# Substitutions in a minibinder against a Mesorhizobium UPF0149 family protein

Target, a UPF0149 family protein from Mesorhizobium: MSAFDDMALSDEALEALMAAKTSRPLVRTMSALDGFVTAAVNGPRCPDPQDWMCPTDHAVFASVARIHNRINETLFDRPQDYALHFATKPSGGIDPRPWCQGFYAAMNLNIKKWKRLLDLDNPHHGLLPILIYCVDKKGKPVLGKPRPGPETAHFIEHEAYKDIALVIPALRELHYVTRYGNPE

Starting binder: MSKVAKQAIENLEKSMKEIIENGNFPKSLRYYFLAWVLYVFNKHTKEEKEIIEKLLKEALKDFMKKVFN

Structure prediction before any mutation:
């Protein structure tokens, strides 16, 4: 077990802290936090911990660090065990939106580093299954509003998010050199 | 990666060989995302890479038209 287990908050306490009006967290739910940390682990560069891990609050720092290490170690050692923690809708179905929005929030720590995956003239558009669920700061869909129709509605509500678990290992593979290797 | 994800990747590898040989993307919108995953994981010759990249660009345009249009 990591050194962070003794200092970390329970999941319930961490979620309560993120939801409180008096805190200013980057994300407000455990599902959004899982998406956020997944982007930090598998993005093109490791974000500066001071921008997202709350190093002055030891309990929050330990809680986030524990999640970070678990995701990274699972993908490295036991990729067959990797699982996303999507939220559930009030109706009981899967809701990928909090997870995807958390992922996008992490991208926005330094959006320029994600440029290769955001350029629609480039064949590396692996983020579309995530971004289709995201809104910008004004509440507008990041990819634009989907057209109405049963095929599009079915794809968004039932299919696109199912591929995100495959996309994450591919992102890790794509970014491995820029995170851990020489720049040249 | 889960056992289900490993099986999905194996199925996609077979489908990607058919795409390369036939020059056509499958009709399913899902295949675009999965083909990109396979492209990242697999090593390809320069010629195969060029064919796959052209097909992915064409599939992206079709996806954007069908979903956002």
């Amino acid at each position: 077990m990591s050194a962070f287990d003794d200092m970390a908050l329970s999941d319930e306490a961490l979620e309560a802290l993120m939801a409180a009006k008096t805190s200013r967290p980057l994300v407000r739910t455990m599902s959004a936090l899982d998406g956020f940390v997944t982007a930090a682990v598998n993005g093109p560069r490791c974000p500066d911990p001071q921008d997202w891990m709350c190093p002055t609050d030891h309990a929050v720092f330990a809680s986030v660090a524990r999640i970070h290490n678990r995701i990274n170690e699972t993908l490295f050692d036991r990729p067959q065990d990797y699982a996303l923690h999507f939220a559930t809708k009030p109706s009981g179905g899967i809701d990928p939106r909090p997870w995807c929005q958390g992922f996008y929030a992490a991208m926005n720590l330094n959006i320029k580093k994600w440029k290769r995956l955001l350029d629609l003239d480039n064949p590396h558009h692996g983020l579309l299954p995530i971004l289709i669920y995201c809104v910008d700061k004004k509440g507008k869909p990041v990819l634009g509003k989907p057209r109405p129709g049963p095929e599009t509605a079915h794809f968004i509500e039932h299919e696109a998010y199912k591929d995100i678990a495959l996309v994450i290992p591919a992102l890790r593979e794509l970014h491995y050199v820029t995170r851990y290797g020489n720049p040249e | 990666m889960s056992k289900v994800a490993k099986q999905a990747i194996e199925n996609l590898e077979k489908s990607m060989k058919e795409i390369i040989e036939n020059g056509n993307f499958p009709k399913s919108l899902r295949y675009y995302f999965l083909a990109w995953v396979l492209y990242v994981f697999n090593k390809h010759t320069k010629e195969e890479k060029e064919i796959i990249e052209k097909l992915l660009k064409e599939a992206l345009k079709d996806f954007m038209k069908k979903v956002f249009n």

All structures and binding outcomes here were predicted from modelled interfaces, not measured.

## Trial 1: F33T + F41Y

What F33T + F41Y did to predicted binding was strengthen it, and the pair became the running best. In the binder's second helix, Phe33 had rested on target Leu128, Pro129 and Phe155. The smaller Thr33 met Asp163 and Leu166 instead, while binder Leu29 reached Leu128 and Ala160, perhaps using the freed room. Tyr41 kept its contacts with target Ala170 and Glu173 and hydrogen-bonded to the Pro169 backbone. Neither substitution could be credited alone.

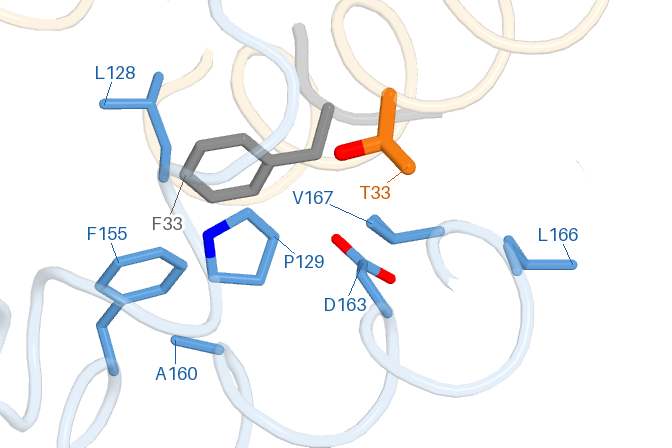
F33T near target Leu128, Phe155, Asp163 and Leu166, with the old side chain gray, the new one orange and target residues blue. Dashes in these pictures mark polar contacts in a single prediction; the text follows the consensus of the predictions, so the two can differ.

## Trial 2: K65E

Carrying K65E, the binder was predicted to attach about as firmly, so the running best stood. Both Lys65 and Glu65, in the third helix, only grazed target Arg147, which probably left the charge reversal little to act on.

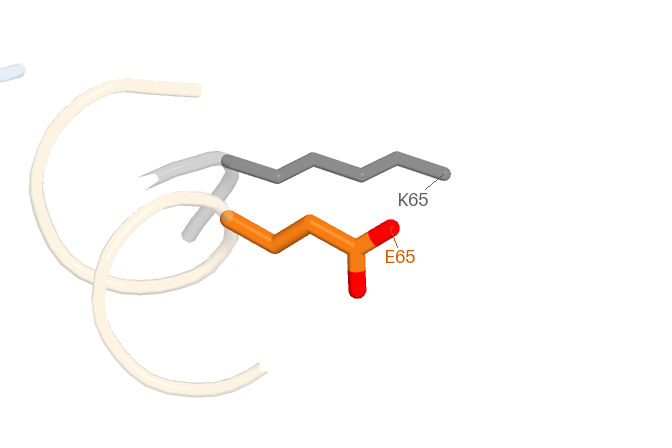
K65E, with no target residue close enough to draw.

## Trial 3: W36Q

What W36Q did, basically, was reduce predicted binding sharply, and it was dropped. Trp36, in the second helix, had hydrogen-bonded to target His124 and lain against His124, Gly126, Val167 and Ala170. The variant could not be placed reliably. Glutamine can hydrogen-bond too, but probably could not replace the broad ring spanning this target loop and helix.

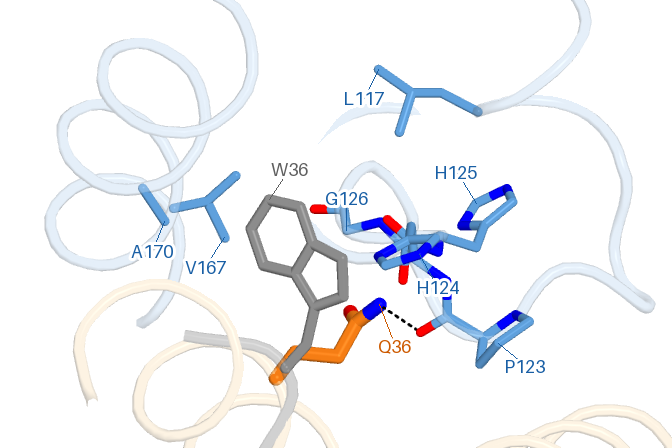
W36Q near target His124, Gly126, Val167 and Ala170.

## Trial 4: L29F + Y32D + F63L

With L29F + Y32D + F63L, predicted affinity fell steeply, and the set was discarded. Binder Leu29 and Phe63 had both covered target Leu128 and Phe155, while Tyr32 touched Leu128 and bonded to the His125 backbone. No dependable pose emerged. Crowding at 29 or a charge beside nonpolar surface at 32 were plausible causes.

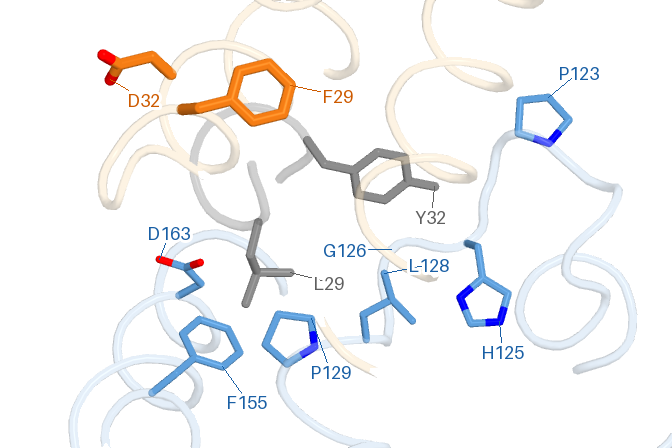
L29F and Y32D laid onto the earlier design's pose, near target His125, Leu128 and Phe155.

## Trial 5: L34N

The binder bearing L34N was predicted to stick far better than the running best and replaced it. Leu34, in the second helix, had leaned on target Leu166, which Asn34 merely brushed. Nearby, binder Pro26, Leu29 and Arg30 gained contacts with target Glu159, Asp163 and Leu166, respectively. The helix may have settled better, though Asn34's own contacts did not explain the gain.

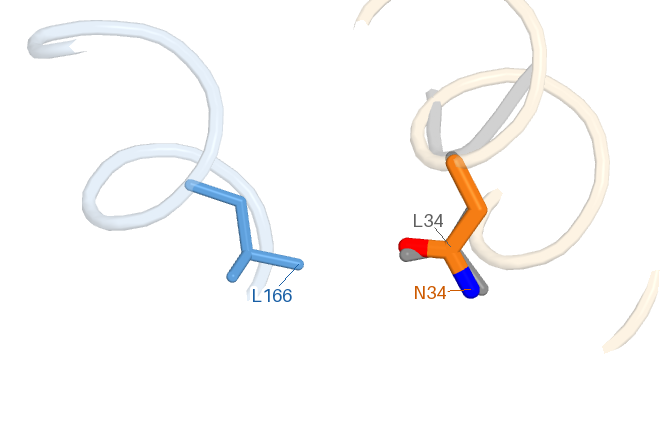
L34N beside target Leu166.

## Trial 6: F63L + N69H

The F63L + N69H variant was expected to bind about as tightly as the running best and was not kept. Leu63 retained target Leu128 but lost Phe155. At the binder's tail, His69 settled against target Lys145 and Arg147, which Asn69 had only skimmed, and formed a backbone hydrogen bond with Lys145. Gain and loss may have cancelled.

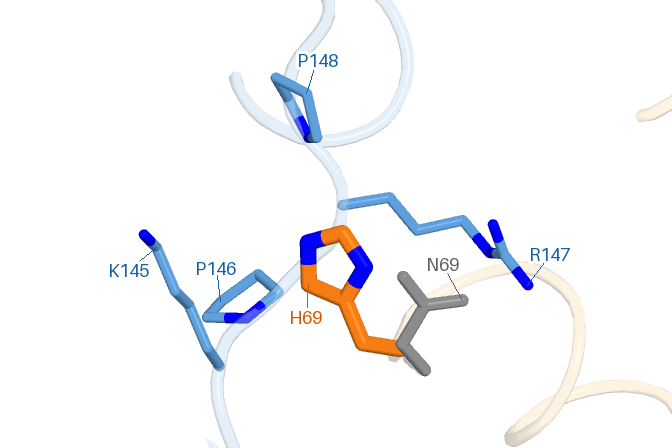
N69H beside target Lys145 and Arg147.

## Trial 7: L29D + K57Q + V67I

What L29D + K57Q + V67I did to predicted binding was weaken it greatly, and the set was rejected. Binder Leu29 had nestled among target Leu128, Pro129, Phe155, Ala160 and Asp163; Asp29 lost those contacts and sat near the similarly charged Glu159. Gln57 gave up target Asp121 and Pro123, while Ile67 added Pro146 and Phe155. Losing the nonpolar anchor at 29 seemed the likeliest cause, but was not tested alone.

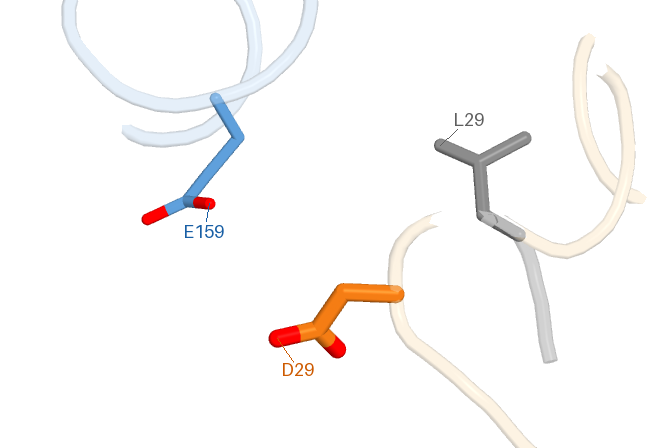
L29D near target Glu159, with the old binder laid onto the new pose.

## Trial 8: Y32F + V67F

Carrying Y32F + V67F, the binder attached about as firmly in the prediction, leaving the running best unchanged. Without a hydroxyl, Phe32 lost the hydrogen bond to the target's His125 backbone. Phe67 kept its backbone bond with target Arg147 and spread over Ile132, Pro146, Thr152, Phe155 and Ile156, possibly compensating.

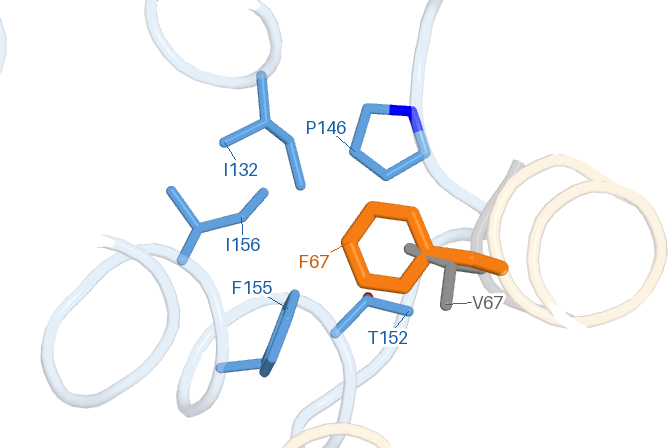
V67F among target Ile132, Pro146, Thr152, Phe155 and Ile156.

## Trial 9: L56H + F63D + K65A

What L56H + F63D + K65A did was cut predicted binding severely, and the set was abandoned. In the third helix, Leu56 had touched target Pro123, Phe63 had covered Leu128 and Phe155, and Lys65 had a backbone hydrogen bond with Arg147. The variant's placement was uncertain. Putting charged Asp63 against nonpolar surface was a likely liability, though His56 or Ala65 could have contributed.

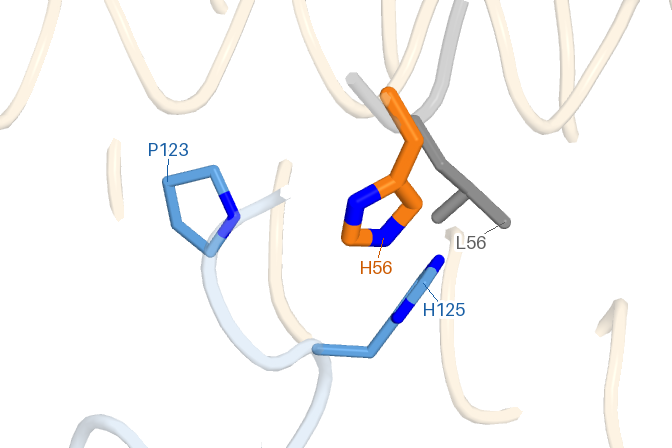
L56H near target Pro123 and His125.

## Trial 10: Y39P

With Y39P, computed affinity dropped sharply, so Tyr39 stayed. Its ring had rested against target His124, whereas Pro39 made no lasting contact. Proline also lacks the amide hydrogen that helices rely on, so it may have distorted the second helix, which carried much of the interface.

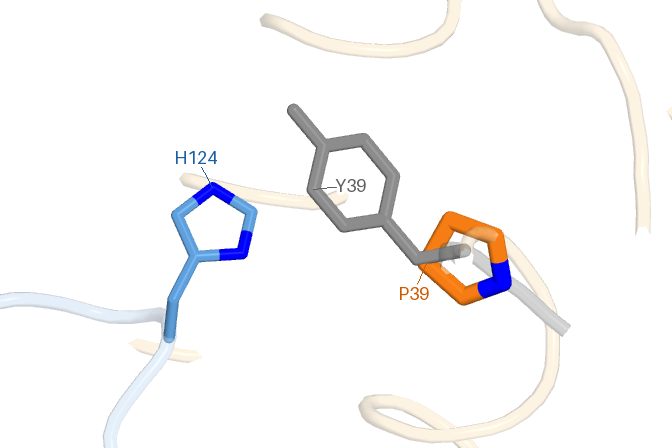
Y39P beside target His124.

## Trial 11: P26K + E53I + F68Y

The binder bearing P26K + E53I + F68Y was predicted to stick about as well as the running best, which was retained. Lys26 kept target Glu159 but lost Phe155, and Ile53 moved from target Pro123 to Leu120. Tyr68 traded target Ile132 for Lys145 while staying on Leu143, Gly144 and Pro146. These exchanges apparently balanced out.

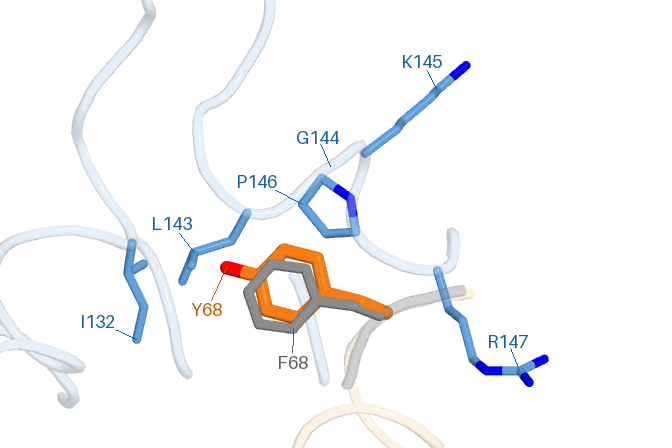
F68Y near target Ile132, Leu143, Lys145 and Pro146.

## Trial 12: P26A

The P26A variant was expected to bind about as tightly as the running best and was not adopted here. Early in the second helix, Ala26 touched target Phe155 and Glu159 just as proline had, suggesting that the ring was dispensable.

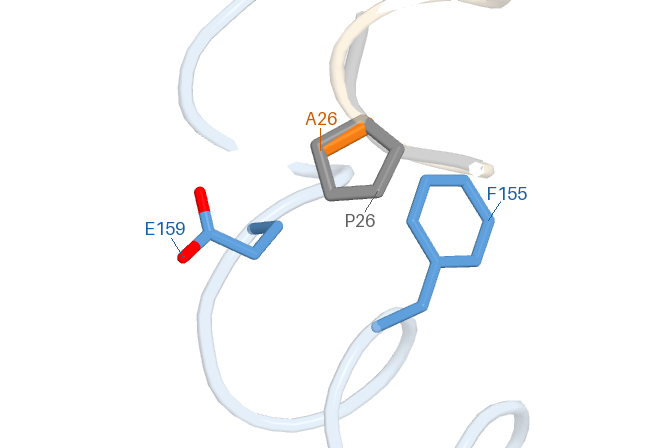
P26A beside target Phe155 and Glu159.

## Trial 13: P26E + T33A + V37A

What P26E + T33A + V37A did to predicted binding was leave it about the same, and the running best stood. Glu26 kept target Phe155 and Glu159 despite sharing the latter's charge. Ala33 retained target Leu166 but lost the hydrogen bond to Asp163, and Ala37 drew away from Ala170. Those lost contacts seemed to matter little.

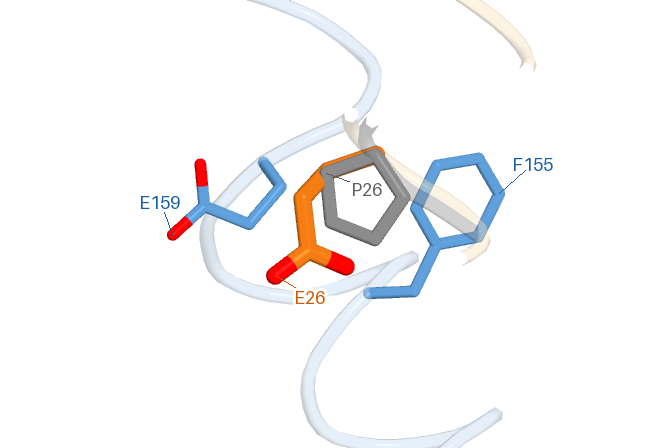
P26E beside target Phe155 and Glu159.

## Trial 14: K65E

Carrying K65E, now on the Asn34 background, the binder was again predicted to attach about as firmly, and Lys65 stayed. Either residue hydrogen-bonded to target Arg147 through the binder's backbone, an interaction needing no particular side chain.

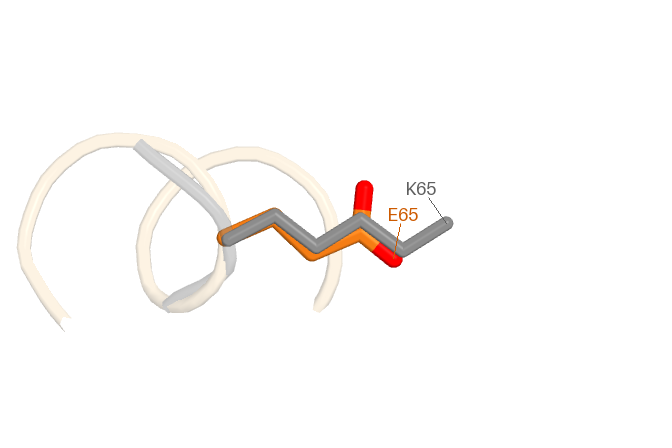
K65E, with no target residue near enough to show.

## Trial 15: P26A + Y41F + L60A

What P26A + Y41F + L60A did was boost predicted binding, making this the running best. Ala26 kept proline's contacts. Restored Phe41 lay against target Pro169 instead of hydrogen-bonding to it. In the third helix, Ala60 lost target Leu120 but kept His125, and binder Tyr32 gained a bond to the Pro123 backbone, perhaps because that loop had more room. Since P26A alone had been neutral, the gain probably involved Phe41, Ala60 or the combination.

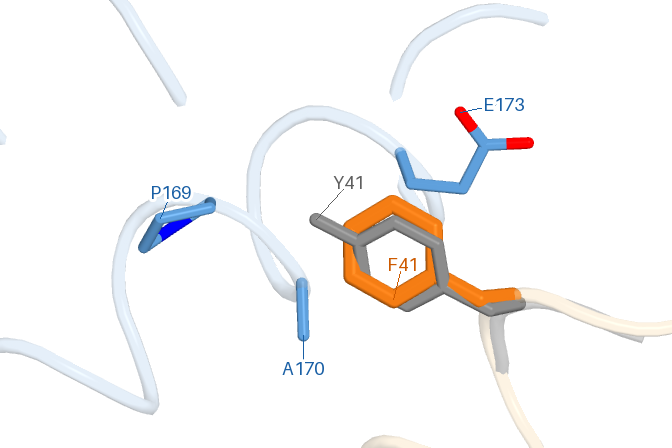
Y41F beside target Pro169, Ala170 and Glu173.

## Trial 16: F25W + A26L

With F25W + A26L, predicted affinity decreased, and the pair was dropped. Trp25 still met target Glu151, Thr152 and Phe155, and Leu26 still met Phe155 and Glu159. However, binder Leu29 lost its contact with target Asp163, and Arg30 lost its backbone bond there and its contact with Leu166. The added bulk may have lifted this end of the helix.

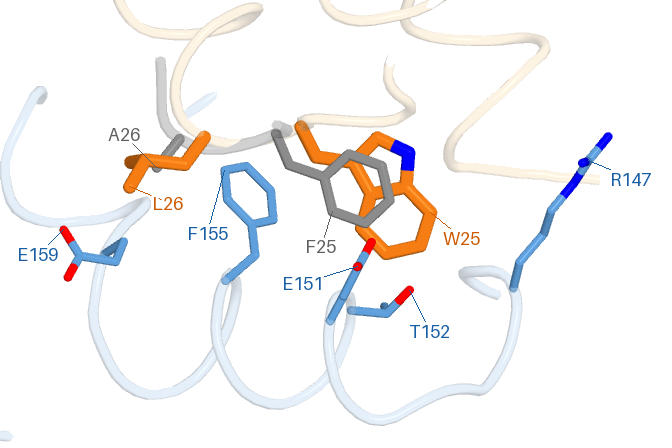
F25W and A26L near target Glu151, Thr152, Phe155 and Glu159.

## Trial 17: F68Y

The binder bearing F68Y was predicted to stick about as well as the running best, so Phe68 remained. In the tail, Tyr68 lost target Ile132 and the backbone bond with Arg147, but kept Leu143 and Pro146 and added Gly144 and Lys145. Either aromatic ring seemed to suit this loop.

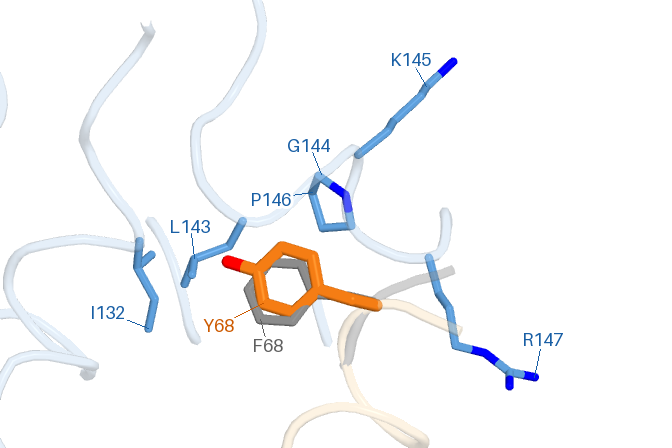
F68Y along target Leu143, Gly144, Lys145 and Pro146.

## Trial 18: L56I + F68L

The L56I + F68L variant was expected to bind more weakly than the running best and was rejected. Ile56 kept target Pro123, whereas Leu68 retained Leu143 but lost Ile132 and Pro146. Reduced coverage by the smaller side chain was a plausible cause, though Ile56 could not be cleared.

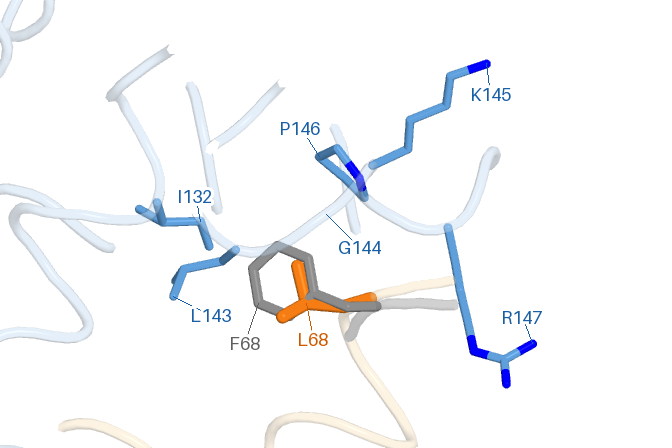
F68L near target Ile132, Leu143 and Pro146.

## The final design

The best design came from trial 15. It carried P26A + F33T + L34N + L60A and was predicted to bind far better than the start, with a confidently modelled interface.

Final binder: MSKVAKQAIENLEKSMKEIIENGNFAKSLRYYTNAWVLYVFNKHTKEEKEIIEKLLKEAAKDFMKKVFN

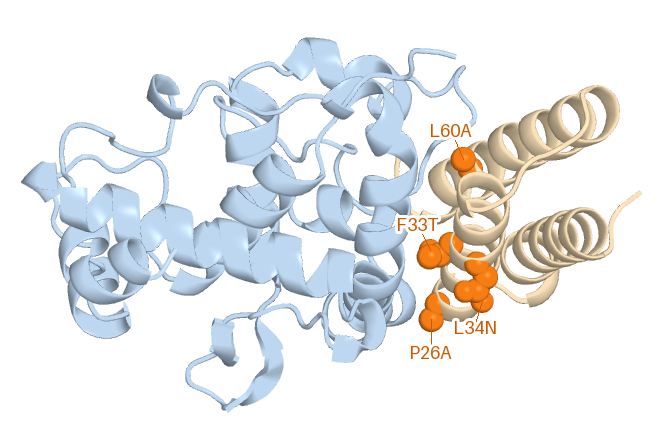
The final complex, with the target pale blue, the binder pale orange and side chains differing from the start as orange spheres.

## What the predictions favored

The clearest preferences lay in the binder's second helix: Trp36 spanning target His124 and Ala170, Tyr39 against His124, and Asn34 over leucine beside Leu166. Combined substitutions also pointed to nonpolar Leu29 and Phe63 over target Leu128 and Phe155, and an aromatic residue at 68 against Leu143 and Pro146. Binder Arg30 supplied a salt bridge to target Asp163, while Val40 and Phe41 covered Ala170 and Glu173.

Small side chains at binder positions 33 and 60 accompanied predicted gains, and positions 26 and 65 tolerated varied chemistry. The predictions argued against glutamine at 36 and proline at 39 and, less directly, against aspartate at 29, 32 or 63, extra bulk at 25 and 26 together, and leucine at 68.